# Mutating a nanobody against a Propionibacteriaceae endonuclease

The target is a DNA/RNA non-specific endonuclease from Propionibacteriaceae, possibly a single domain of the protein. Its site is made mostly of β-strands, whose exposed backbone lies alongside charged, polar and hydrophobic side chains. The binder is a 118-residue nanobody. Every structure and outcome here comes from computer prediction, and none from an assay.

Target sequence: MAGSTRALAKGSMGAFHKLLDPLLRVPRAVAGEADELARIAKKMDVDSITRKGRNLAVSKNGWRHTLDSQGRTIRVEQPNLKLNKTTKRSATNQTRAGGKDRLPTDEGGHYGGRRFEGPTHEFNHFAQNMNLNRGAYKRLENEWERLIETGNDVRVEITPRFRGDSLRPRKLEVVYWVGNQGYAQTFNNAAGG

Starting nanobody: QVQLQESGGGLVQAGGSLRLSCAASGSISDNDMFGWYRQAPGKEREFVAAISWGGIQFYADSVKGRFTISRDNAKNTVYLQMNSLKPEDTAVYYCAVLKQSPGGDEYWGQGTQVTVSS

Folding the sequences together gives this model.
């Protein structure tokens, strides 16, 4: 088992934020920024990084994460939610089979689940209250999987809510569409768990 | 247990604007998300916009940049400001409290007609 501490923990968060931090601090696009963002995108293995007002949008695997000046993910979008083709049922089953010891929430939660090709990067992670919201978010993901398996088009938008300058979201506000029908769930992520 | 009443619909020329209002009464939670749907003749009802208690907005791609959803929590009222209207926006507009999942209960208003002439 590879050392997740080195690849995914503070080192990855620090390296990613260090590369983007100078560009996140400016309130708008600057000359030469597009070339620098393309270089960073290639280095960090994302599909693109683009300016969105005073924020930056990072795209990978159809997922789009909007980052604010503090490097917080403030919006997550997936207009065409898809199951990972090689792990459709087995991603769910592997979670159950090894779940007592290796659930993704043991290192923190993912905004976009790995079964839906969510990026492995730090911007797709959040500190999740394991005692309160662990089951509810997973149940929503199970519902999305079932909807996709039965032939539905699913679109998802997630907005984390923060208090002040905290890097830990207090709520996740989720809207998703099944065809033309919209649905909404709010998840409370109480501090400290 | 939620009652919804829309108002503000009418006839407007293309390029014009309208503001819809939705007064809500009954049991309202700060986890409830309000939205607007529309249904044109012969088409399925479709999502237009939604807003959370905290003011987080969600839009269908067809209306982004033209419509703005807002709310006044003290009055339990949700608004839809519709600018740059097109004939394709002609529909009955419904206010709703969004369901959490398919098969859940939902609450709809009676609807208000918006007609955009070319």
């Amino acid at each position: 088992m590879a050392g997740s501490t080195r690849a995914l923990a503070k080192g990855s968060m620090g390296a990613f934020h260090k590369l983007l931090d100078p560009l996140l601090r400016v309130p708008r696009a600057v000359a030469g920024e597009a070339d620098e963002l393309a270089r960073i995108a290639k280095k960090m293995d994302v599909d693109s990084i683009t300016r969105k007002g005073r924020n930056l949008a990072v795209s990978k695997n159809g997922w789009r994460h909007t980052l604010d000046s503090q490097g917080r993910t403030i919006r997550v979008e997936q207009p065409n939610l898809k199951l990972n083709k090689t792990t459709k049922r087995s991603a769910t089953n592997q979670t159950r089979a090894g779940g007592k010891d290796r659930l993704p929430t043991d290192e923190g939660g993912h905004y976009g689940g790995r079964r839906f090709e969510g990026p492995t990067h730090e911007f797709n992670h959040f500190a999740q209250n394991m005692n309160l919201n662990r089951g509810a978010y997973k149940r929503l993901e199970n519902e999305w999987e079932r909807l996709i398996e039965t032939g539905n088009d699913v679109r998802v938008e997630i907005t984390p809510r923060f208090r002040g300058d905290s890097l830990r979201p207090r709520k996740l506000e989720v809207v998703y569409w099944v065809g033309n029908q919209g649905y909404a769930q709010t998840f409370n992520n109480a501090a400290g768990g | 247990q939620v009652q919804l009443q829309e108002s503000g619909g009418g006839l407007v020329q293309a390029g014009g604007s309208l503001r819809l209002s939705c007064a809500a009464s009954g049991s309202i939670s700060d986890n409830d998300m309000f939205g607007w749907y529309r249904q044109a003749p012969g088409k399925e009802r479709e999502f237009v916009a939604a807003i959370s208690w905290g003011g987080i907005q969600f839009y269908a791609d067809s209306v982004k940049g033209r419509f703005t959803i807002s709310r006044d929590n003290a009055k339990n009222t949700v608004y839809l400001q519709m600018n740059s209207l097109k004939p394709e926006d002609t529909a009955v507009y419904y206010c709703a409290v969004l369901k959490q999942s398919p098969g859940g209960d939902e609450y709809w208003g009676q609807g208000t007609q918006v007609t955009v002439s070319s």

Numbering runs sequentially along each chain, with no antibody scheme. All mutations are in the binder, and each mutant is built on and compared with the current lead, initially the starting nanobody.

## D30W/S52T/S101T

In the binder, Asp30 (CDR1) grazes target Lys171, Ser52 (CDR2) hydrogen-bonds to target Glu173, and Ser101 (CDR3) brushes target Tyr176 and Tyr183. The predicted binding call for D30W/S52T/S101T is a large loss.

The mutant cannot be placed reliably on the target. A bulky indole or a branched threonine may fit poorly, but the responsible mutation is unknown. The starting nanobody remains the lead.

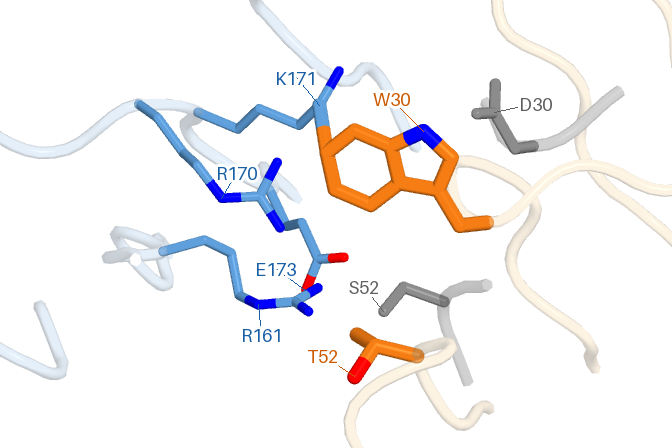
D30W and S52T near target Arg161, Lys171 and Glu173, with old side chains gray, new ones orange and target residues blue. Throughout, dashed lines are the polar contacts of just the one model drawn; the discussion ignores those that don't recur across predictions.

## F58Y

Binder Phe58 (CDR2) rests against target Arg75, Glu157, Glu173 and Val175. The predicted affinity for F58Y is up.

The ring still lies on Glu157 and Val175, and its new hydroxyl hydrogen-bonds to target Thr159, a likely source of the gain. Elsewhere, binder Asp30 gains a salt bridge to target Lys171 and binder Asn31 a hydrogen bond to target Asn188, while some contacts with target Arg75, Glu173 and Asn180 lapse. This mutant becomes the current lead.

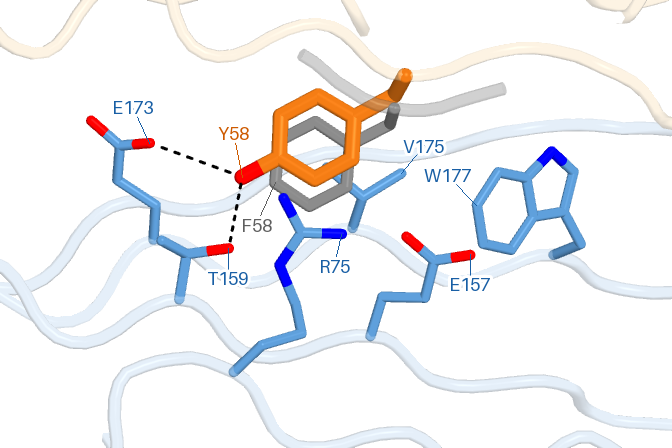
F58Y among target Glu157, Thr159, Glu173 and Val175.

## N31D/Y58K/P102V

Binder Asn31 (CDR1) hydrogen-bonds to target Lys171 and Asn188 and touches Thr186. Binder Tyr58 bonds to target Thr159, and Pro102 (CDR3) leans on target Tyr183. In this binder, N31D/Y58K/P102V is predicted to reduce binding sharply.

No dependable pose emerges. Lysine lacks the flat ring that covers target Val175, and valine lacks proline's backbone restraint, so either could contribute. The lead is unchanged.

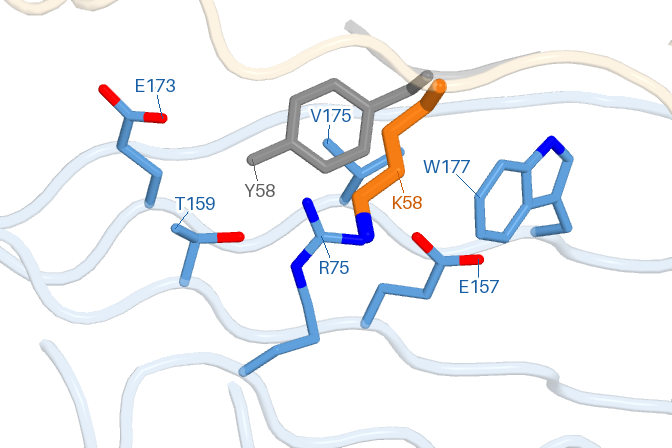
Y58K, laid onto the earlier design's pose, with target Glu157, Thr159 and Val175.

## Q57W/Y58M/K99Y

Binder Gln57 (CDR2) only skims target Arg75, next to Tyr58 on target Glu157, Thr159 and Val175. Binder Lys99 (CDR3) lies against target Tyr183 and pairs backbones with Ala184. With Q57W/Y58M/K99Y, the modelled hold on the target loosens greatly.

The placement is again uncertain. Methionine supplies neither ring nor hydroxyl at 58, though the new aromatic residues could also be responsible. The mutations are dropped.

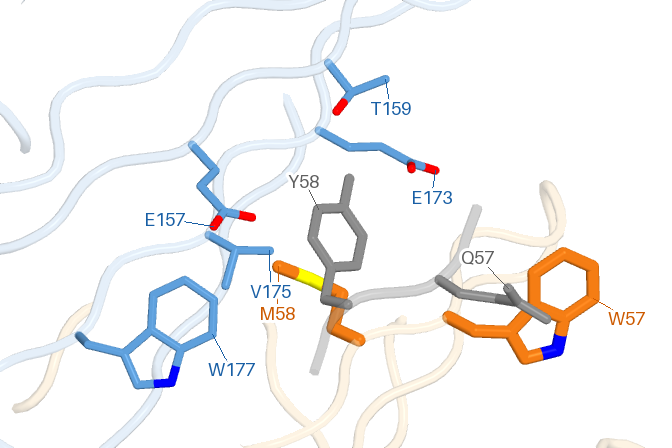
Y58M and Q57W with target Glu157, Thr159, Val175 and Trp177.

## N31D/F34L/I56S

Binder Asn31 bonds to target Lys171 and Asn188, Phe34 (CDR1) has no lasting contact with the target, and Ile56 (CDR2) touches target Thr159. The predicted binding call for N31D/F34L/I56S is a large gain.

Asp31 forms a salt bridge with target Lys171 and a backbone hydrogen bond to Thr186. Ser56 hydrogen-bonds to target Glu173, Leu34 stays out of the interface, and binder Gln57 and Tyr58 re-engage target Arg75. Better polar matching plausibly helps, but the credit cannot be divided. N31D also appeared in a mutant that fared badly, so it guarantees nothing alone. All three mutations enter the current lead.

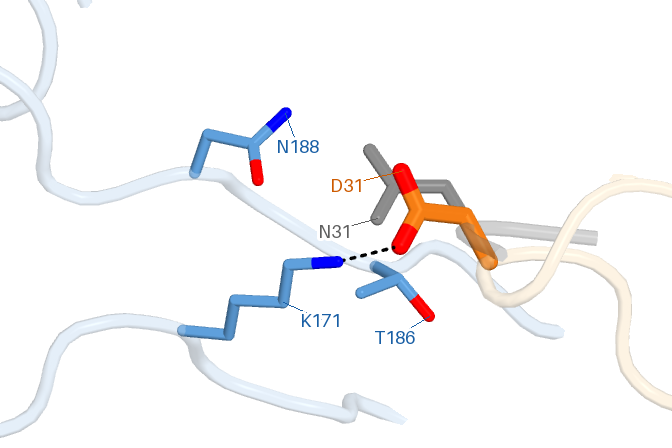
N31D beside target Lys171, Thr186 and Asn188.

## Y59F

Binder Tyr59 (CDR2) hydrogen-bonds through its backbone to target Arg155. The computed affinity for Y59F is essentially flat.

Phe59 makes the same bond, which probably explains why the hydroxyl is dispensable. The lead keeps tyrosine.

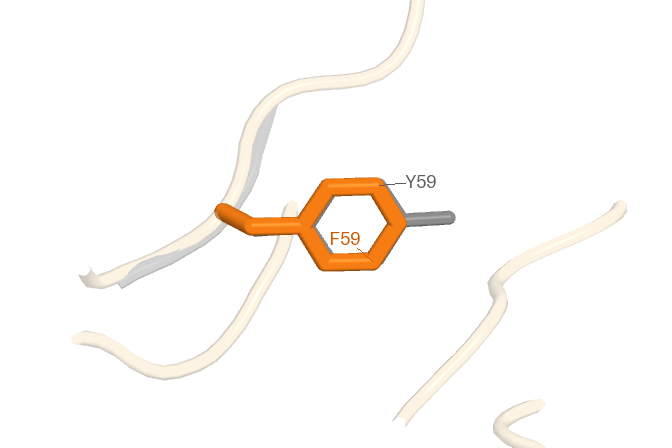
Y59F, with no target residue close enough to be drawn.

## L98Y

Binder Leu98 (CDR3) sits against target Ala184. In this binder, L98Y is predicted to weaken binding severely.

The mutant has no trustworthy pose, and here a single mutation accounts for it. Tyrosine is probably too large for a spot beside the backbone pairing of binder Lys99 with target Ala184. Leucine stays.

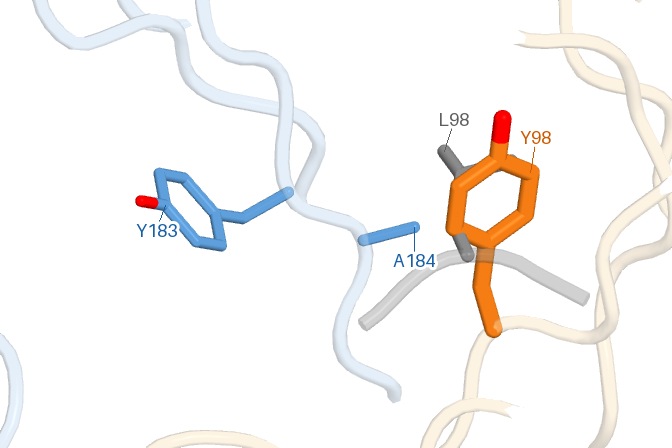
L98Y next to target Tyr183 and Ala184.

## G54S/L98V/Q100S

Binder Gly54 (CDR2) makes no persistent contact, and Leu98 touches target Ala184. Binder Gln100 (CDR3) lies along target Gln185 and uses its backbone to bond to Gln185 and Tyr176. With G54S/L98V/Q100S, the predicted hold on the target tightens.

Ser54 meets target Arg161 and hydrogen-bonds to Glu173, which binder Met33 now touches too. Val98 contacts both Tyr183 and Ala184 of the target, while Ser100 preserves the backbone bonds. The added hydroxyl and a snugger CDR3 may both help, though neither is isolated. This mutant becomes the current lead.

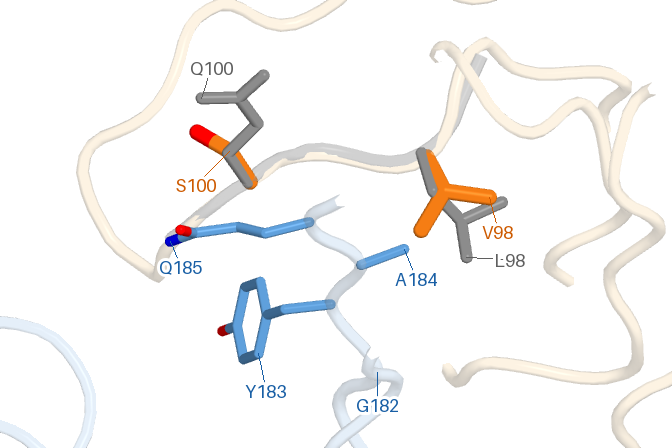
Q100S and L98V along target Gly182, Tyr183, Ala184 and Gln185.

## Y58F/V98L/K99P

Binder Tyr58 now covers target Arg75, Glu157, Val175 and Trp177 and bonds to Thr159 and Glu173. Binder Val98 and Lys99 both meet target Tyr183 and Ala184. The predicted binding call for Y58F/V98L/K99P is no real change.

Phe58 gives up the hydrogen bonds but keeps most of the packing, Leu98 loses target Tyr183, and Pro99 retains the backbone bond to Ala184. New contacts from binder Phe47, Ser52 and Ser54 may compensate. The lysine's charge appears unnecessary in this combination. The lead stands.

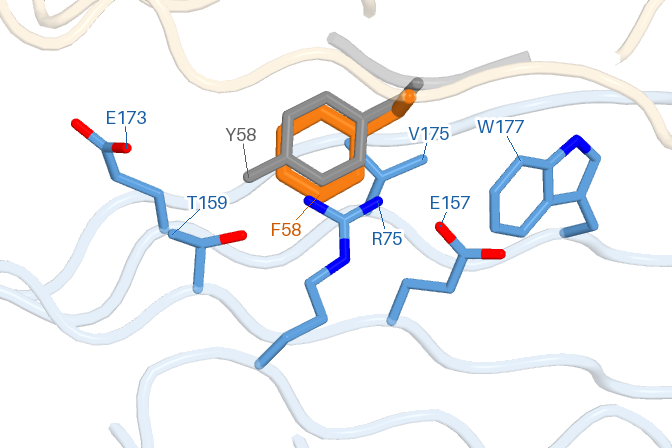
Y58F with target Arg75, Glu157, Thr159, Glu173 and Val175.

## M33I/V98I/S100D

Binder Met33 (CDR1) spans target Glu173, Val175 and Ala184. Binder Val98 touches target Tyr183 and Ala184, and Ser100 bonds to Tyr176 and Gln185. The predicted affinity for M33I/V98I/S100D is far down.

The pose shifts, none of the new residues holds a stable contact, and binder Ser54 loses target Arg161 and Glu173. Isoleucine may lack methionine's flexible reach, or the added bulk and charge may unsettle CDR3. Nothing is carried forward.

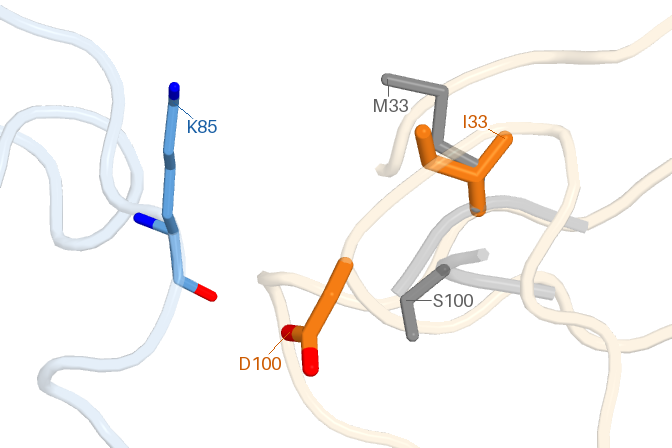
S100D and M33I, with the old binder laid onto the new pose and target Lys85 drawn.

## S52Y/S54Y/S100N

Binder Ser52 and Ser54 both hydrogen-bond to target Glu173, with Ser54 also touching Arg161. Binder Ser100 bonds to target Tyr176 and Gln185. In this binder, S52Y/S54Y/S100N is expected to reduce binding greatly.

The nanobody lands on another surface, with Tyr52 against target Leu19, Pro22, Leu23 and Glu36, Tyr54 at Asp35, Glu36 and Arg39, and Asn100 at Leu19 and Lys43. The tyrosines probably cannot fit where the serines surround Glu173. The lead is retained.

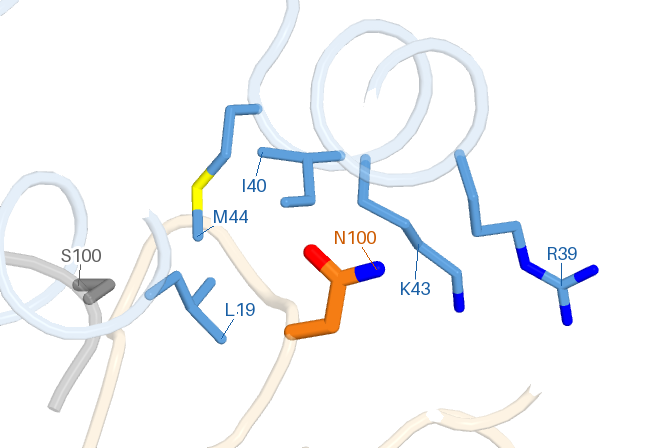
S100N, with the old binder laid onto the new pose, near target Leu19, Arg39 and Lys43.

## S101K

Binder Ser101 has only glancing contact with target Tyr176 and Tyr183. With S101K, the modelled hold on the target is about the same.

Lysine brushes the same rings just as lightly, suggesting that this side chain points largely toward solvent. Serine stays.

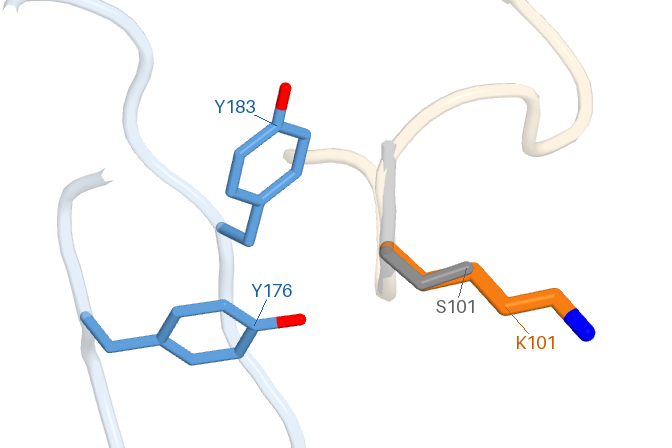
S101K near target Tyr176 and Tyr183.

## D31N/Q57T/Y58F

Binder Asp31 forms a salt bridge with target Lys171, Gln57 bonds through its backbone to target Arg75, and Tyr58 bonds to target Thr159 and Glu173. The predicted binding call for D31N/Q57T/Y58F is roughly even.

Asn31 hydrogen-bonds to Lys171 and Asn188 instead, Thr57 keeps the backbone bond, and Phe58 keeps most of the ring contacts. Binder Ser52, Ser54 and Ser56 add contacts that may offset the losses. Neither the salt bridge nor the tyrosine hydroxyl seems essential in this setting. The lead does not change.

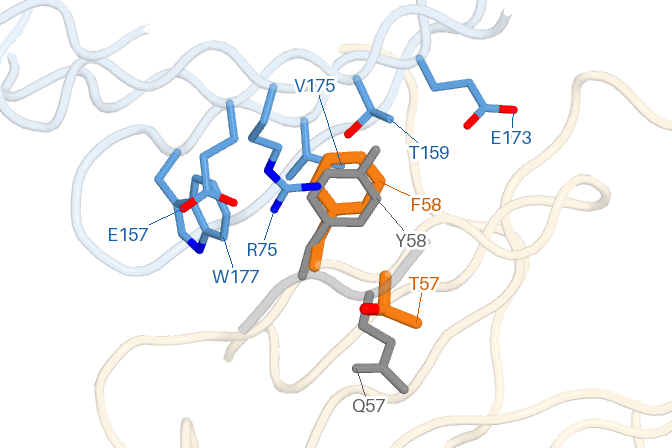
Y58F and Q57T with target Arg75, Glu157, Thr159 and Glu173.

## Y58L/K99I/S101W

Binder Tyr58 covers the patch around target Val175, Lys99 pairs with target Ala184, and Ser101 skims target Tyr176 and Tyr183. The computed affinity for Y58L/K99I/S101W is steeply down.

The binder adopts a different pose. Leu58 moves to target Trp177, Gly182 and Tyr183, Trp101 takes over Val175 and Ala184, and Ile99 disengages. Losing one ring while adding another elsewhere may encourage the rearrangement. The mutant is set aside.

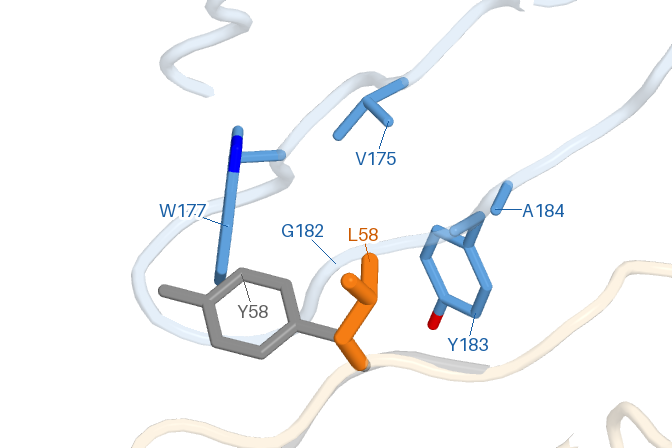
Y58L, with the old binder laid onto the new pose, near target Trp177, Gly182 and Tyr183.

## S56Y/Y58H/S101G

Binder Ser56 and Tyr58 each hydrogen-bond to target Glu173, while Ser101 lies at the fringe, by target Tyr176 and Tyr183. In this binder, S56Y/Y58H/S101G is predicted to reduce binding heavily.

No convincing complex forms. Tyr56 may crowd Glu173, and the smaller, more polar histidine may cover target Val175 poorly, but the effects cannot be separated. The lead stays.

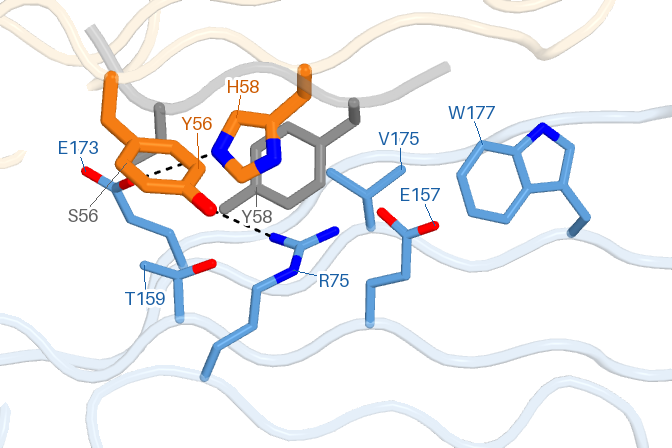
Y58H and S56Y with target Glu157, Thr159, Glu173 and Val175.

## What the target favors

The best design carries N31D/F34L/G54S/I56S/F58Y/L98V/Q100S. Its interface is modelled with confidence, and its predicted binding is far better than that of the starting nanobody.

Final nanobody: QVQLQESGGGLVQAGGSLRLSCAASGSISDDDMLGWYRQAPGKEREFVAAISWSGSQYYADSVKGRFTISRDNAKNTVYLQMNSLKPEDTAVYYCAVVKSSPGGDEYWGQGTQVTVSS

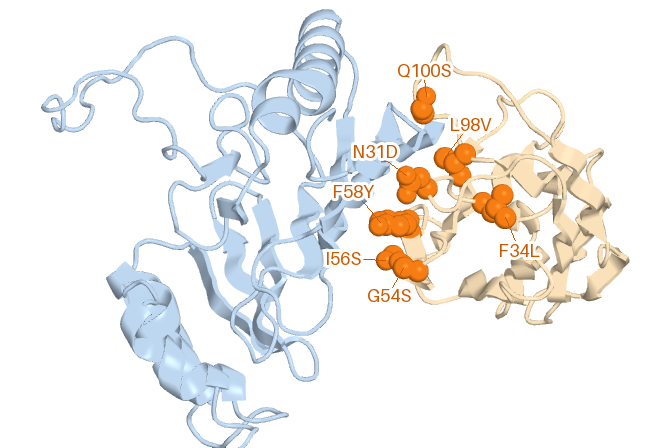
The final complex, with the target pale blue, the binder pale orange and side chains that differ from the start as orange spheres.

In CDR2, the predictions favor tyrosine at binder position 58, over target Glu157 and Val175, with phenylalanine tolerated in later combinations. They also favor small hydroxyl side chains at 52, 54 and 56 around target Glu173. In CDR1, aspartate or asparagine at 31 suits target Lys171, and Met33 reaches across Val175 and Ala184.

In CDR3, valine or leucine at 98 fits against target Ala184, and Pro102 rests on Tyr183. Binder positions 57, 59, 99 and 100 bond through their backbones and accept some substitutions, while 101 is peripheral. The untested framework also contributes, with binder Tyr37, Arg45 and Phe47 along target Trp177 to Gly182, and binder Asp61 and Lys64 pairing with target Arg155 and Glu157, respectively.

The clearest thing to avoid is tyrosine at 98. On evidence from combined mutations only, the predictions also disfavor lysine, methionine, leucine or histidine at 58, the loss of Met33, and bulky rings in place of the CDR2 serines.